Minibinder mutations against ribosomal protein L7/L12

The target was bacterial 50S ribosomal protein L7/L12.

Target sequence: MENKKTIIAIRDFIVTAEKSIKNAKKLLKDVLEENNLSLDDEINLDTRGLNSYSSADSKIIEGVFTGEEMLGGDGNKYPVPVNYASKSKLVQGDKLKLTIEGSGKMLYKQIAPIERETKVGLITKEKEKYQVLADGKSYNVLTAAITHFKGEVGSNVTIIIPAGKDATFAAIDSIIPTDDEKL

Starting binder sequence: GRVEMNVAFYRWLKENGLADEAAADYDEDEDEYVFDVRKNPALFYRFLRALLESGRGEEALEYYREFRELTQ

Modelled complex:
């Protein structure tokens, strides 16, 4: 009887905490929009369980791919090579490891891909930045991915996004040939 | 430190559209990317010059010392 009451109380605390987090995220979004600030999707990225180790002249950082950079478990942002991101088709939310050696090398490696889904979309461009419009939503894509796949505004593409989550960045999987591509 | 130098240099390369010109290795089979500041000295000295021109001379001097130690 008393253990059941305790379990119910714990569940109720969890539910309340989740609701409070949801409300805080909404307020932050509203404040950012009121001030003409971009919503930074790192707020929605899962950074739990990420490790960071430092020694004299080296560092190992686990992080989550934001769509452009890596958000480290240490709270810092690290650059991700755009040709690595485009060739490896890194998806927003993928887990990466960055090793910075005392020798002066930086080593990037994917350690845990996020669950994925694909969509067909249309390449667009606004203010010198490429997007893909799919299912009424616009996703940011890396310019290097467009260049790598030789994409053009108006081309159809297959993109990769996190499954079951809101995302603002997509990886380019492939360009879909059009009827206008003739000999 | 070397960590800060490496991160700042690579970020500068990206911001200036120079990252594709830099020497780097990508292993498709292992899905592994390696960037080595020591293989990019000309771009590194351009980075230091950019720091000096933007008034970040103490940072540029620190990074120069770190680079010299790597290439000793």
């Amino acid at each position: 009887m008393e253990n059941k009451k305790t379990i119910i109380a714990i569940r109720d605390f969890i539910v309340t905490a989740e609701k409070s987090i949801k409300n805080a995220k909404k307020l932050l979004k509203d404040v950012l929009e009121e001030n003409n600030l971009s919503l930074d999707d790192e707020i929605n990225l899962d950074t739990r369980g990420l490790n960071s180790y430092s020694s004299a002249d080296s560092k190992i950082i686990e992080g989550v791919f934001t769509g452009e950079e890596m958000l480290g478990g240490d709270g810092n942002k690290y650059p991700v090579p755009v040709n690595y991101a485009s060739k490896s088709k890194l998806v927003q939310g993928d887990k990466l490891k960055l090793t910075i050696e005392g020798s002066g090398k930086m080593l990037y490696k994917q350690i845990a891909p996020i669950e994925r889904e694909t969509k067909v979309g249309l390449i667009t461009k606004e203010k010198e930045k490429y997007q893909v419009l799919a299912d009424g939503k616009s996703y940011n894509v890396l310019t290097a991915a467009i260049t790598h796949f030789k994409g053009e505004v108006g081309s159809n593409v297959t993109i990769i996004i996190p499954a079951g989550k809101d995302a603002t960045f997509a990886a380019i999987d492939s360009i879909i040939p059009t009827d206008d591509e003739k000999l | 430190g070397r960590v800060e130098m490496n991160v700042a240099f690579y970020r500068w390369l990206k911001e200036n559209g120079l990252a594709d010109e830099a020497a780097a290795d990508y292993d498709e089979d292992e899905d592994e990317y390696v960037f080595d500041v020591r293989k990019n000295p000309a771009l590194f000295y351009r980075f230091l010059r950019a720091l000096l021109e933007s008034g970040r001379g103490e940072e540029a001097l620190e990074y120069y010392r770190e680079f010299r130690e790597l290439t000793q």

All structures and binding outcomes described here were computed by a prediction model, not measured.

Round 1 made the binder mutations D31→E and L70→M. D31, in the second strand, had hydrogen-bonded to target S88, and L70, in the third helix, had rested against target S103. Predicted affinity fell sharply from that of the starting design, which remained the baseline. E31 lost the bond and only grazed target K109, while M70 brushed target S103 and G104. The longer acid may have been unable to reach S88 at a suitable angle, though either mutation could have been responsible.

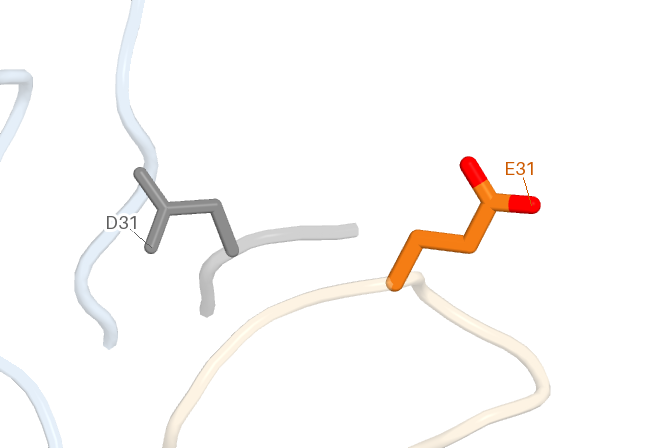
D31→E, with the old binder laid onto the new pose and no target residue near enough to draw; close-ups show old side chains in gray, new ones in orange and target residues in blue. Here and below, any dashes link polar atoms that lie close in one sampled model; the text follows the consensus of the predictions, so the two can differ.

Round 2 combined Y33→K and V34→A in the binder's second strand. Y33 had packed against target P81, Y84 and Y108 and paired its backbone with Y108, while V34 lay against target K105 and L107. The pair appeared to impair predicted binding severely. The model could not place the binder with confidence, perhaps because the strand had lost hydrophobic surface on both faces.

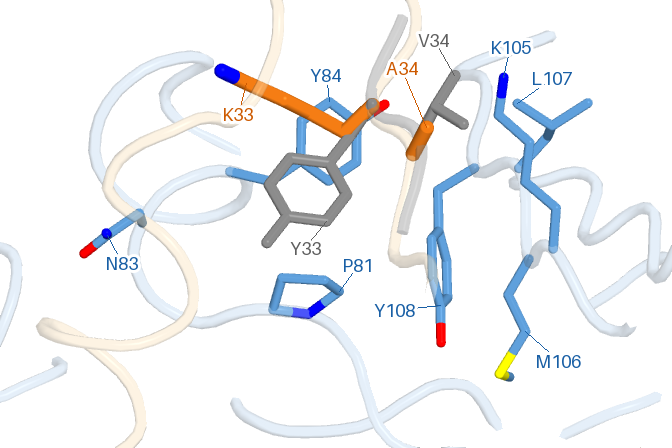
Y33→K and V34→A, with target P81, N83, Y84 and K105 to Y108.

Round 3 tried V3→W and F35→I. V3, in the binder's first helix, had touched target S58, K59 and I100, and F35 had paired its backbone with target M106. Under this variant, the modelled interaction was disfavoured. W3 kept K59 and I100 but lost S58, and I35 kept the pairing while adding contact with target P81 and Y108. Binder K14 lost its hydrogen bond to target V80, so the altered bulk may have shifted the helix.

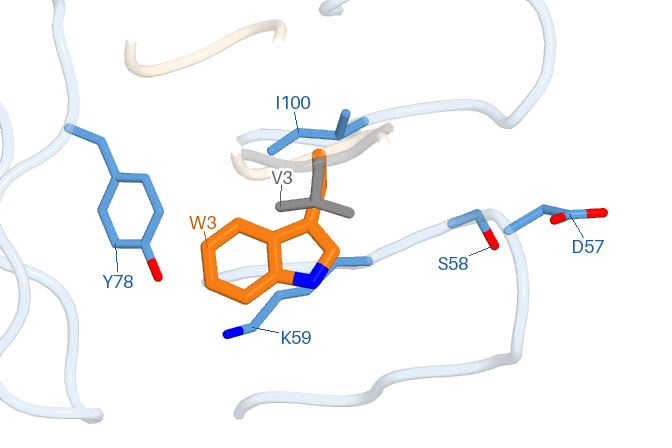
V3→W, with target D57, S58, K59, Y78 and I100.

Round 4 made D31→I and V34→W, replacing the binder residues that bonded to target S88 and lay against target K105 and L107. With these mutations, predicted binding weakened greatly. No reliable pose emerged. Isoleucine cannot hydrogen-bond through its side chain, and tryptophan may have crowded the paired strands.

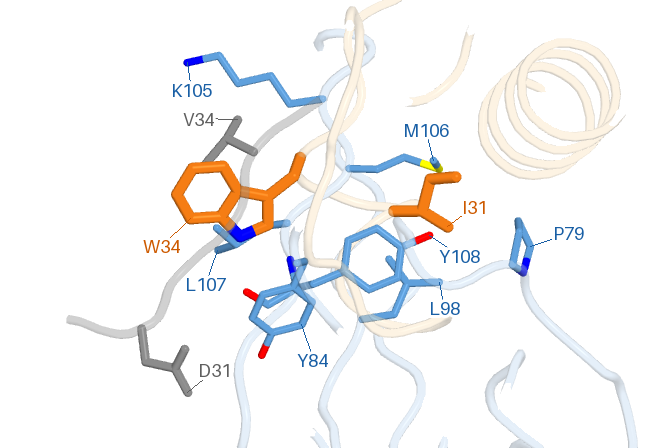
D31→I and V34→W laid onto the earlier design's pose, with target P79, Y84, L98 and K105 to Y108.

Round 5 turned to Y26→A and L70→I. Y26, in the binder's first strand, had packed against target Y84 and K87 and hydrogen-bonded to S88, while L70 touched target S103. The change hurt predicted binding badly. A26 made no lasting contact, I70 skimmed the target's G102 to G104 loop, and binder D31 also lost its bond to S88. Removing the ring probably loosened the hold on this target helix, although it was not tested alone.

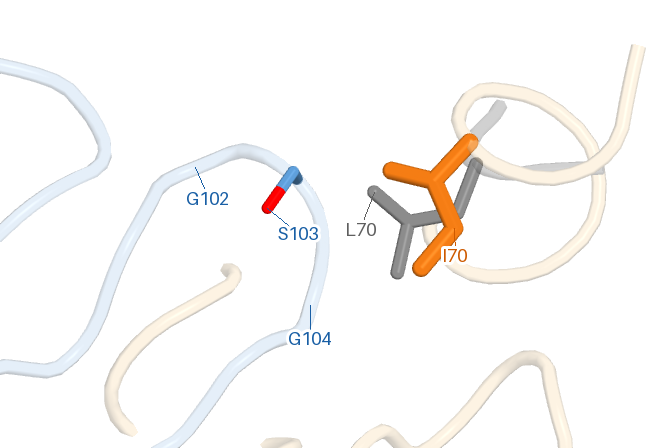
L70→I, with target G102, S103 and G104.

Round 6 paired Y10→F with V37→A. Y10, in the binder's first helix, had lain against target P79, P81 and M106, and loop residue V37 had packed against target G104 with a backbone hydrogen bond. Per the model, binding moved downward from the baseline. F10 kept both prolines and traded M106 for V80, while A37 made no stable contact. The missing hydroxyl or the looser loop could have explained the drop.

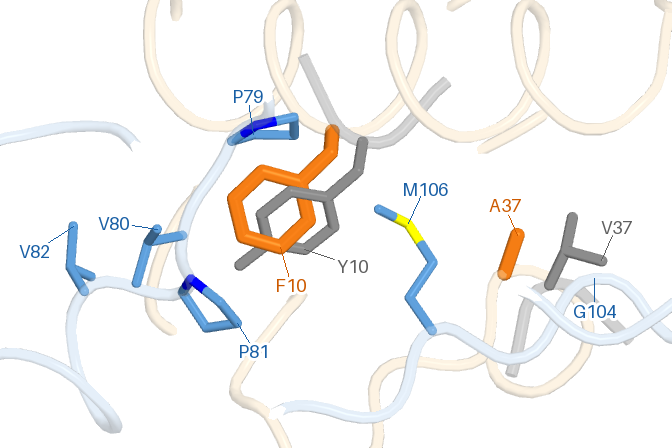
Y10→F and V37→A, with target P79 to V82, G104 and M106.

Round 7 tested Y33→K alone, replacing the binder ring that lay against target P81, Y84 and Y108. Predicted affinity went down steeply. There was again no trustworthy pose, so this mutation was sufficient for a loss like that of round 2. A flexible, charged chain was probably a poor substitute for a ring on this largely nonpolar patch.

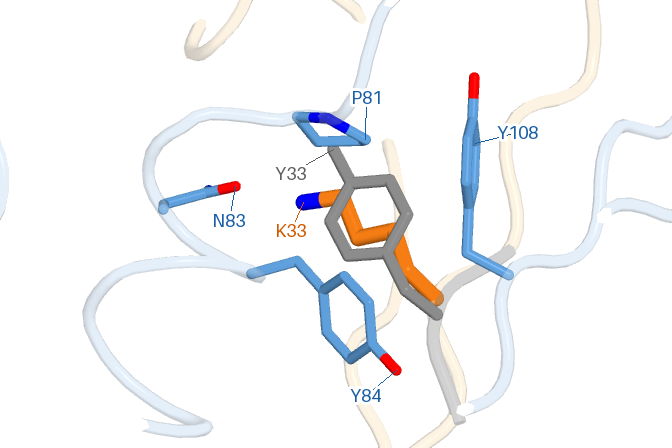
Y33→K, with target P81, N83, Y84 and Y108.

Round 8 made only L70→T, at the binder residue resting on target S103. It appeared to impair binding in the model. T70 made only glancing contact with target G102 and S103. Leucine's shape may have suited this loop, or the binder's own packing, better than the alternatives tried.

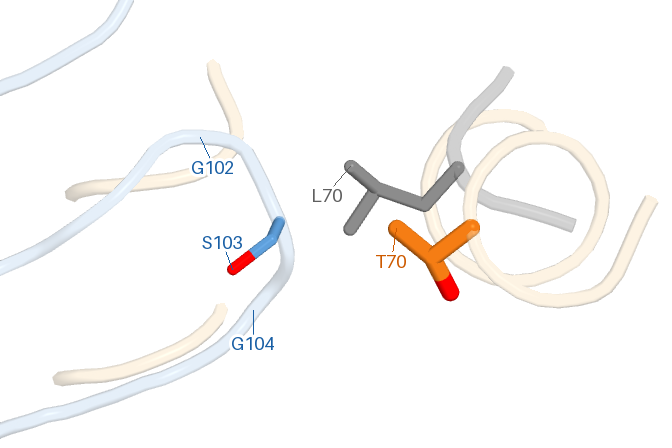
L70→T, with target G102, S103 and G104.

Round 9 combined Y26→I and L70→Y. Binder Y26 had contacted target Y84, K87 and S88, and L70 had contacted target S103. Under this variant, the predicted interaction was strongly disfavoured. The binder's position was uncertain, leaving no contacts to interpret. As in round 5, both the ring at 26 and the leucine at 70 were gone, and their effects could not be separated.

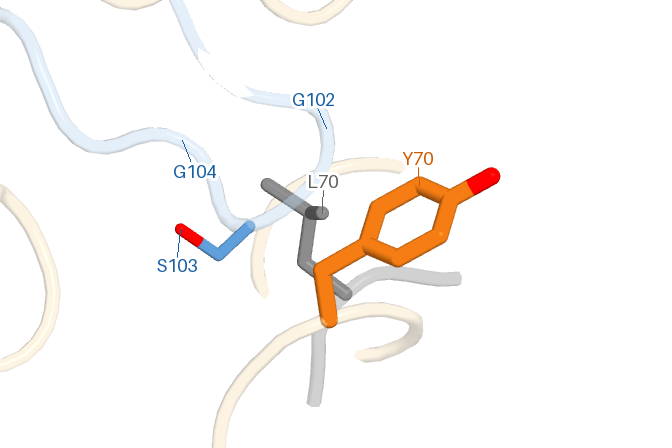
L70→Y, with target G102, S103 and G104.

Round 10 made V7→S and R11→E in the binder's first helix. V7 had touched target Y78. R11 had formed a salt bridge with target E69, hydrogen-bonded to the K77 backbone and packed against P79. With the pair, computed binding weakened drastically. The model found no convincing arrangement. E11 would likely have repelled E69, and serine offered little nonpolar surface.

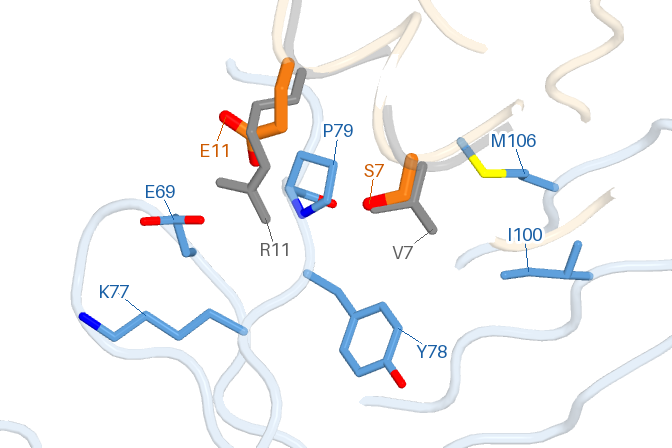
V7→S and R11→E laid onto the earlier design's pose, with target E69, K77, Y78, P79, I100 and M106.

Round 11 concerned N6→A and V7→I in the same helix. N6 had packed against target I100, G104 and M106, and V7 against target Y78. The pair helped predicted binding and became the new baseline. A6 kept only M106, while I7 spread across target Y78, P79 and I100. Binder Y10 gained a hydrogen bond to the target V82 backbone. A small residue beside a larger hydrophobic one may have seated the helix better, though neither was tested alone.

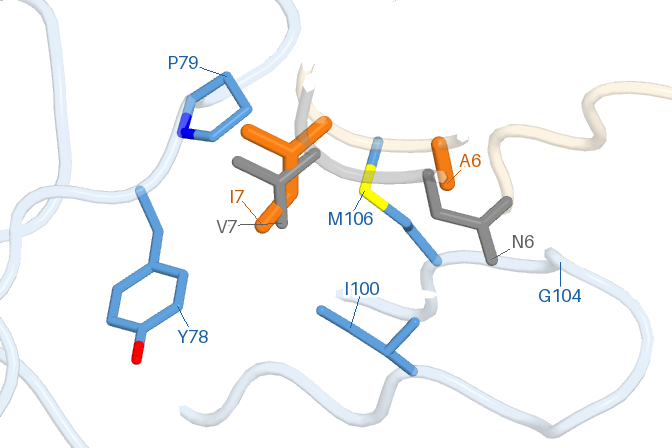
N6→A and V7→I, with target Y78, P79, I100, G104 and M106.

Round 12 tried E32→D and V37→R. In the new baseline, binder E32 lay against target L107 and V37 just brushed target G104. Per the model, binding moved far downward. No dependable pose was obtained. Aspartate has less reach, and arginine may have put unwelcome bulk and charge near target K105, but both explanations were conjecture.

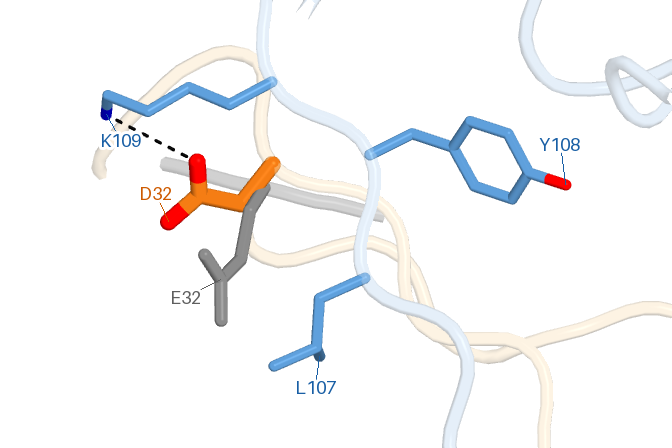
E32→D, with target L107, Y108 and K109.

Round 13 made R11→Q and F35→A. Binder R11 had engaged target E69, K77 and P79, while F35 both packed against and paired with target M106. Predicted affinity went down. Q11 kept only the bond to the K77 backbone, and A35 only the backbone pairing. Losing the salt bridge was a plausible cost, consistent with round 10, as was removing a large hydrophobic side chain.

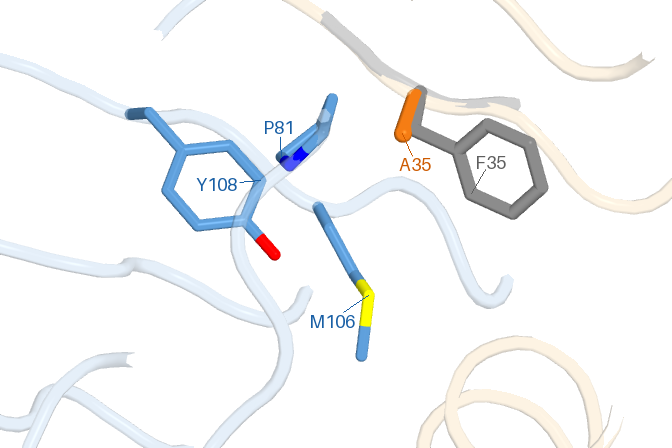
F35→A, with target P81, M106 and Y108.

Round 14 combined V3→E and Y33→W. Binder V3 had touched target K59 and I100, and Y33 had packed against target Y84 while pairing with Y108. The mutations appeared to improve predicted binding, and both were carried into the baseline. E3 formed a salt bridge with K59 and still touched I100. W33 kept the Y84 and Y108 contacts, reached target K87 and hydrogen-bonded to target S88. Charge pairing and the larger ring, with its NH donor, could each have contributed.

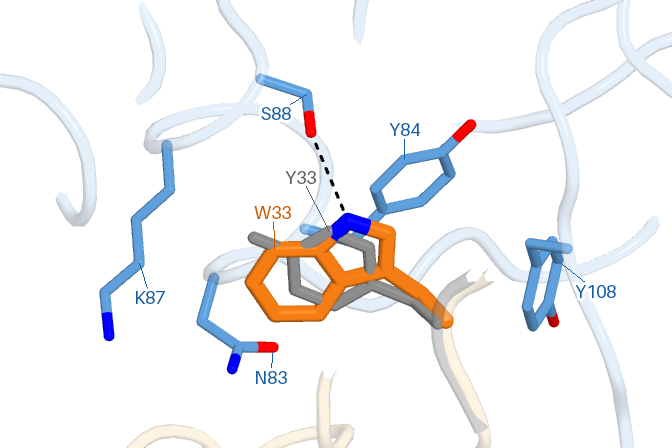
Y33→W, with target N83, Y84, K87, S88 and Y108.

Round 15 tried E3→I and E30→V. Binder E3 had formed the salt bridge with target K59, and loop residue E30 a backbone hydrogen bond to target K109. Under this variant, the computed interaction was disfavoured. I3 still packed against K59 and I100 but could not pair charges, and V30 hardly reached K109. Removing acids beside these lysines probably cost some electrostatic attraction.

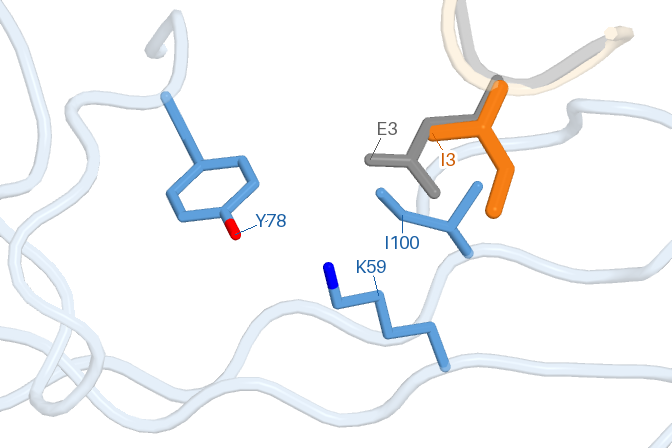
E3→I, with target K59, Y78 and I100.

Round 16 made W33→L alone, at the binder residue contacting target Y84, K87, S88 and Y108. With leucine, predicted binding weakened markedly. L33 kept the backbone pairing and touched target P81 and Y84, but lost K87 and the bond to S88. Hydrophobicity alone seemed insufficient at a site that had suited tyrosine and tryptophan.

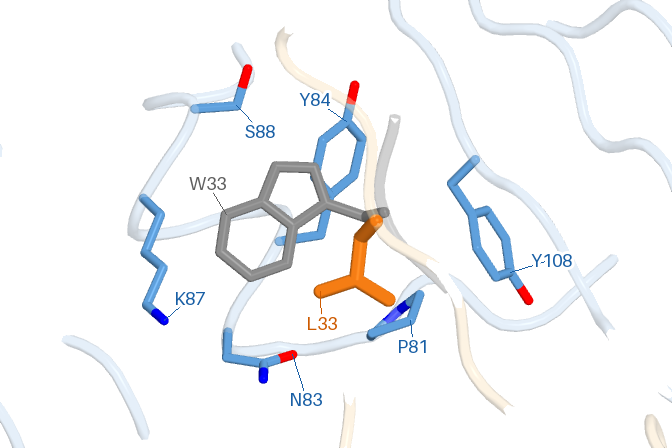
W33→L, with target P81, N83, Y84, K87, S88 and Y108.

Round 17 looked at A23→P, in a binder loop where the alanine had rested against target N83. It helped predicted binding and was kept in the baseline. P23 touched the same residue, so the contacts did not explain the gain. Proline may have stiffened the loop in a suitable shape.

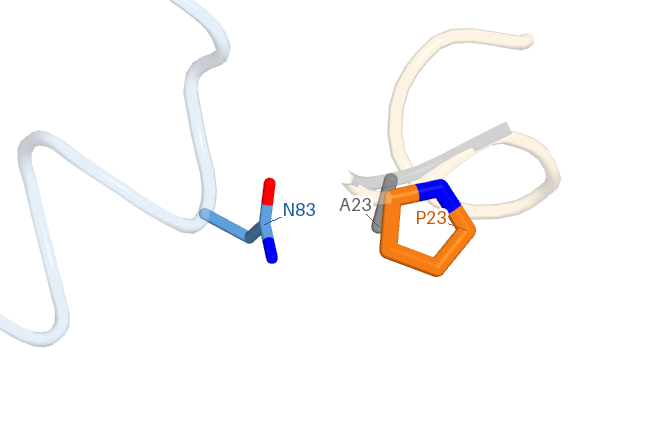
A23→P, with target N83.

Round 18 paired A24→H with W33→V. Binder A24 had packed against target P81 and hydrogen-bonded through its backbone to N83, while W33 contacted target Y84, K87, S88 and Y108. Per the model, binding moved well below the baseline. H24 only grazed N83, and binder P23 lost contact with it. V33 touched target P81, Y84 and Y108 but not K87 or S88. The missing ring probably mattered, as in round 16, and histidine may also have displaced the loop.

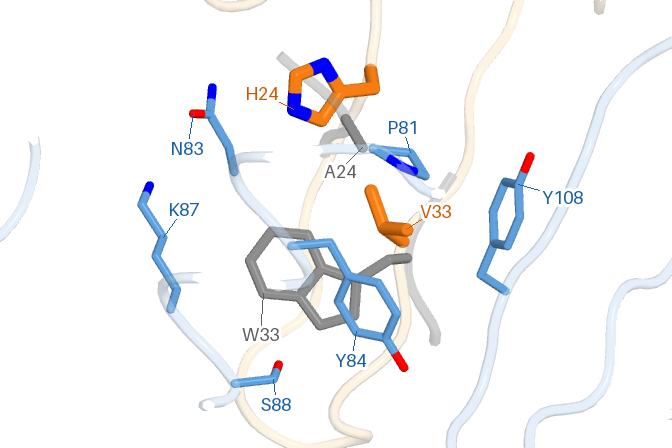
A24→H and W33→V, with target P81, N83, Y84, K87, S88 and Y108.

The best design came from round 17 and carried V3→E, N6→A, V7→I, A23→P and Y33→W. It was predicted to bind far better than the starting design, with a confidently modelled interface.

Final binder sequence: GREEMAIAFYRWLKENGLADEAPADYDEDEDEWVFDVRKNPALFYRFLRALLESGRGEEALEYYREFRELTQ

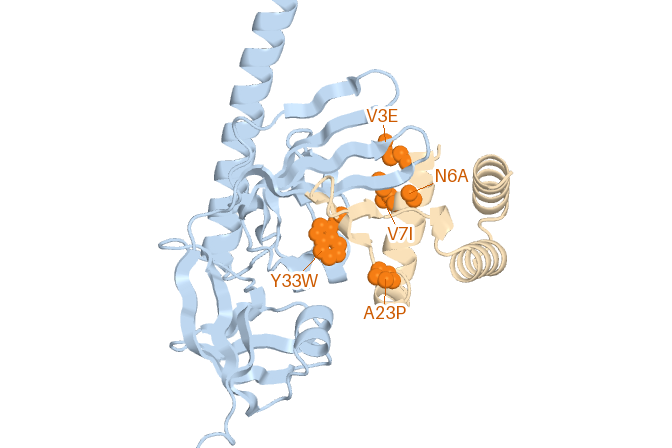
The whole final complex, with the target in pale blue, the binder in pale orange and side chains that differ from the start as orange spheres.

Overall, the predictions favoured a binder strand paired with target M106 and Y108 through the backbones of positions 35 and 33. The clearest requirement was an aromatic residue at 33 against target Y84, with the best design's tryptophan also reaching K87 and S88. Lysine and leucine there were each very costly alone. Proline was preferred at binder position 23 beside target N83, and leucine at 70 beside target S103.

On the evidence of paired mutations, the predictions also favoured a first helix with an acid at 3 for target K59, a small residue at 6, isoleucine at 7 against target Y78 and P79, tyrosine at 10 over the target prolines, and arginine at 11 for target E69. Changes to avoid included removing or reversing those charges, adding bulk at binder position 24, and replacing binder Y26, D31, V34, F35 or V37, although none of these was tested alone.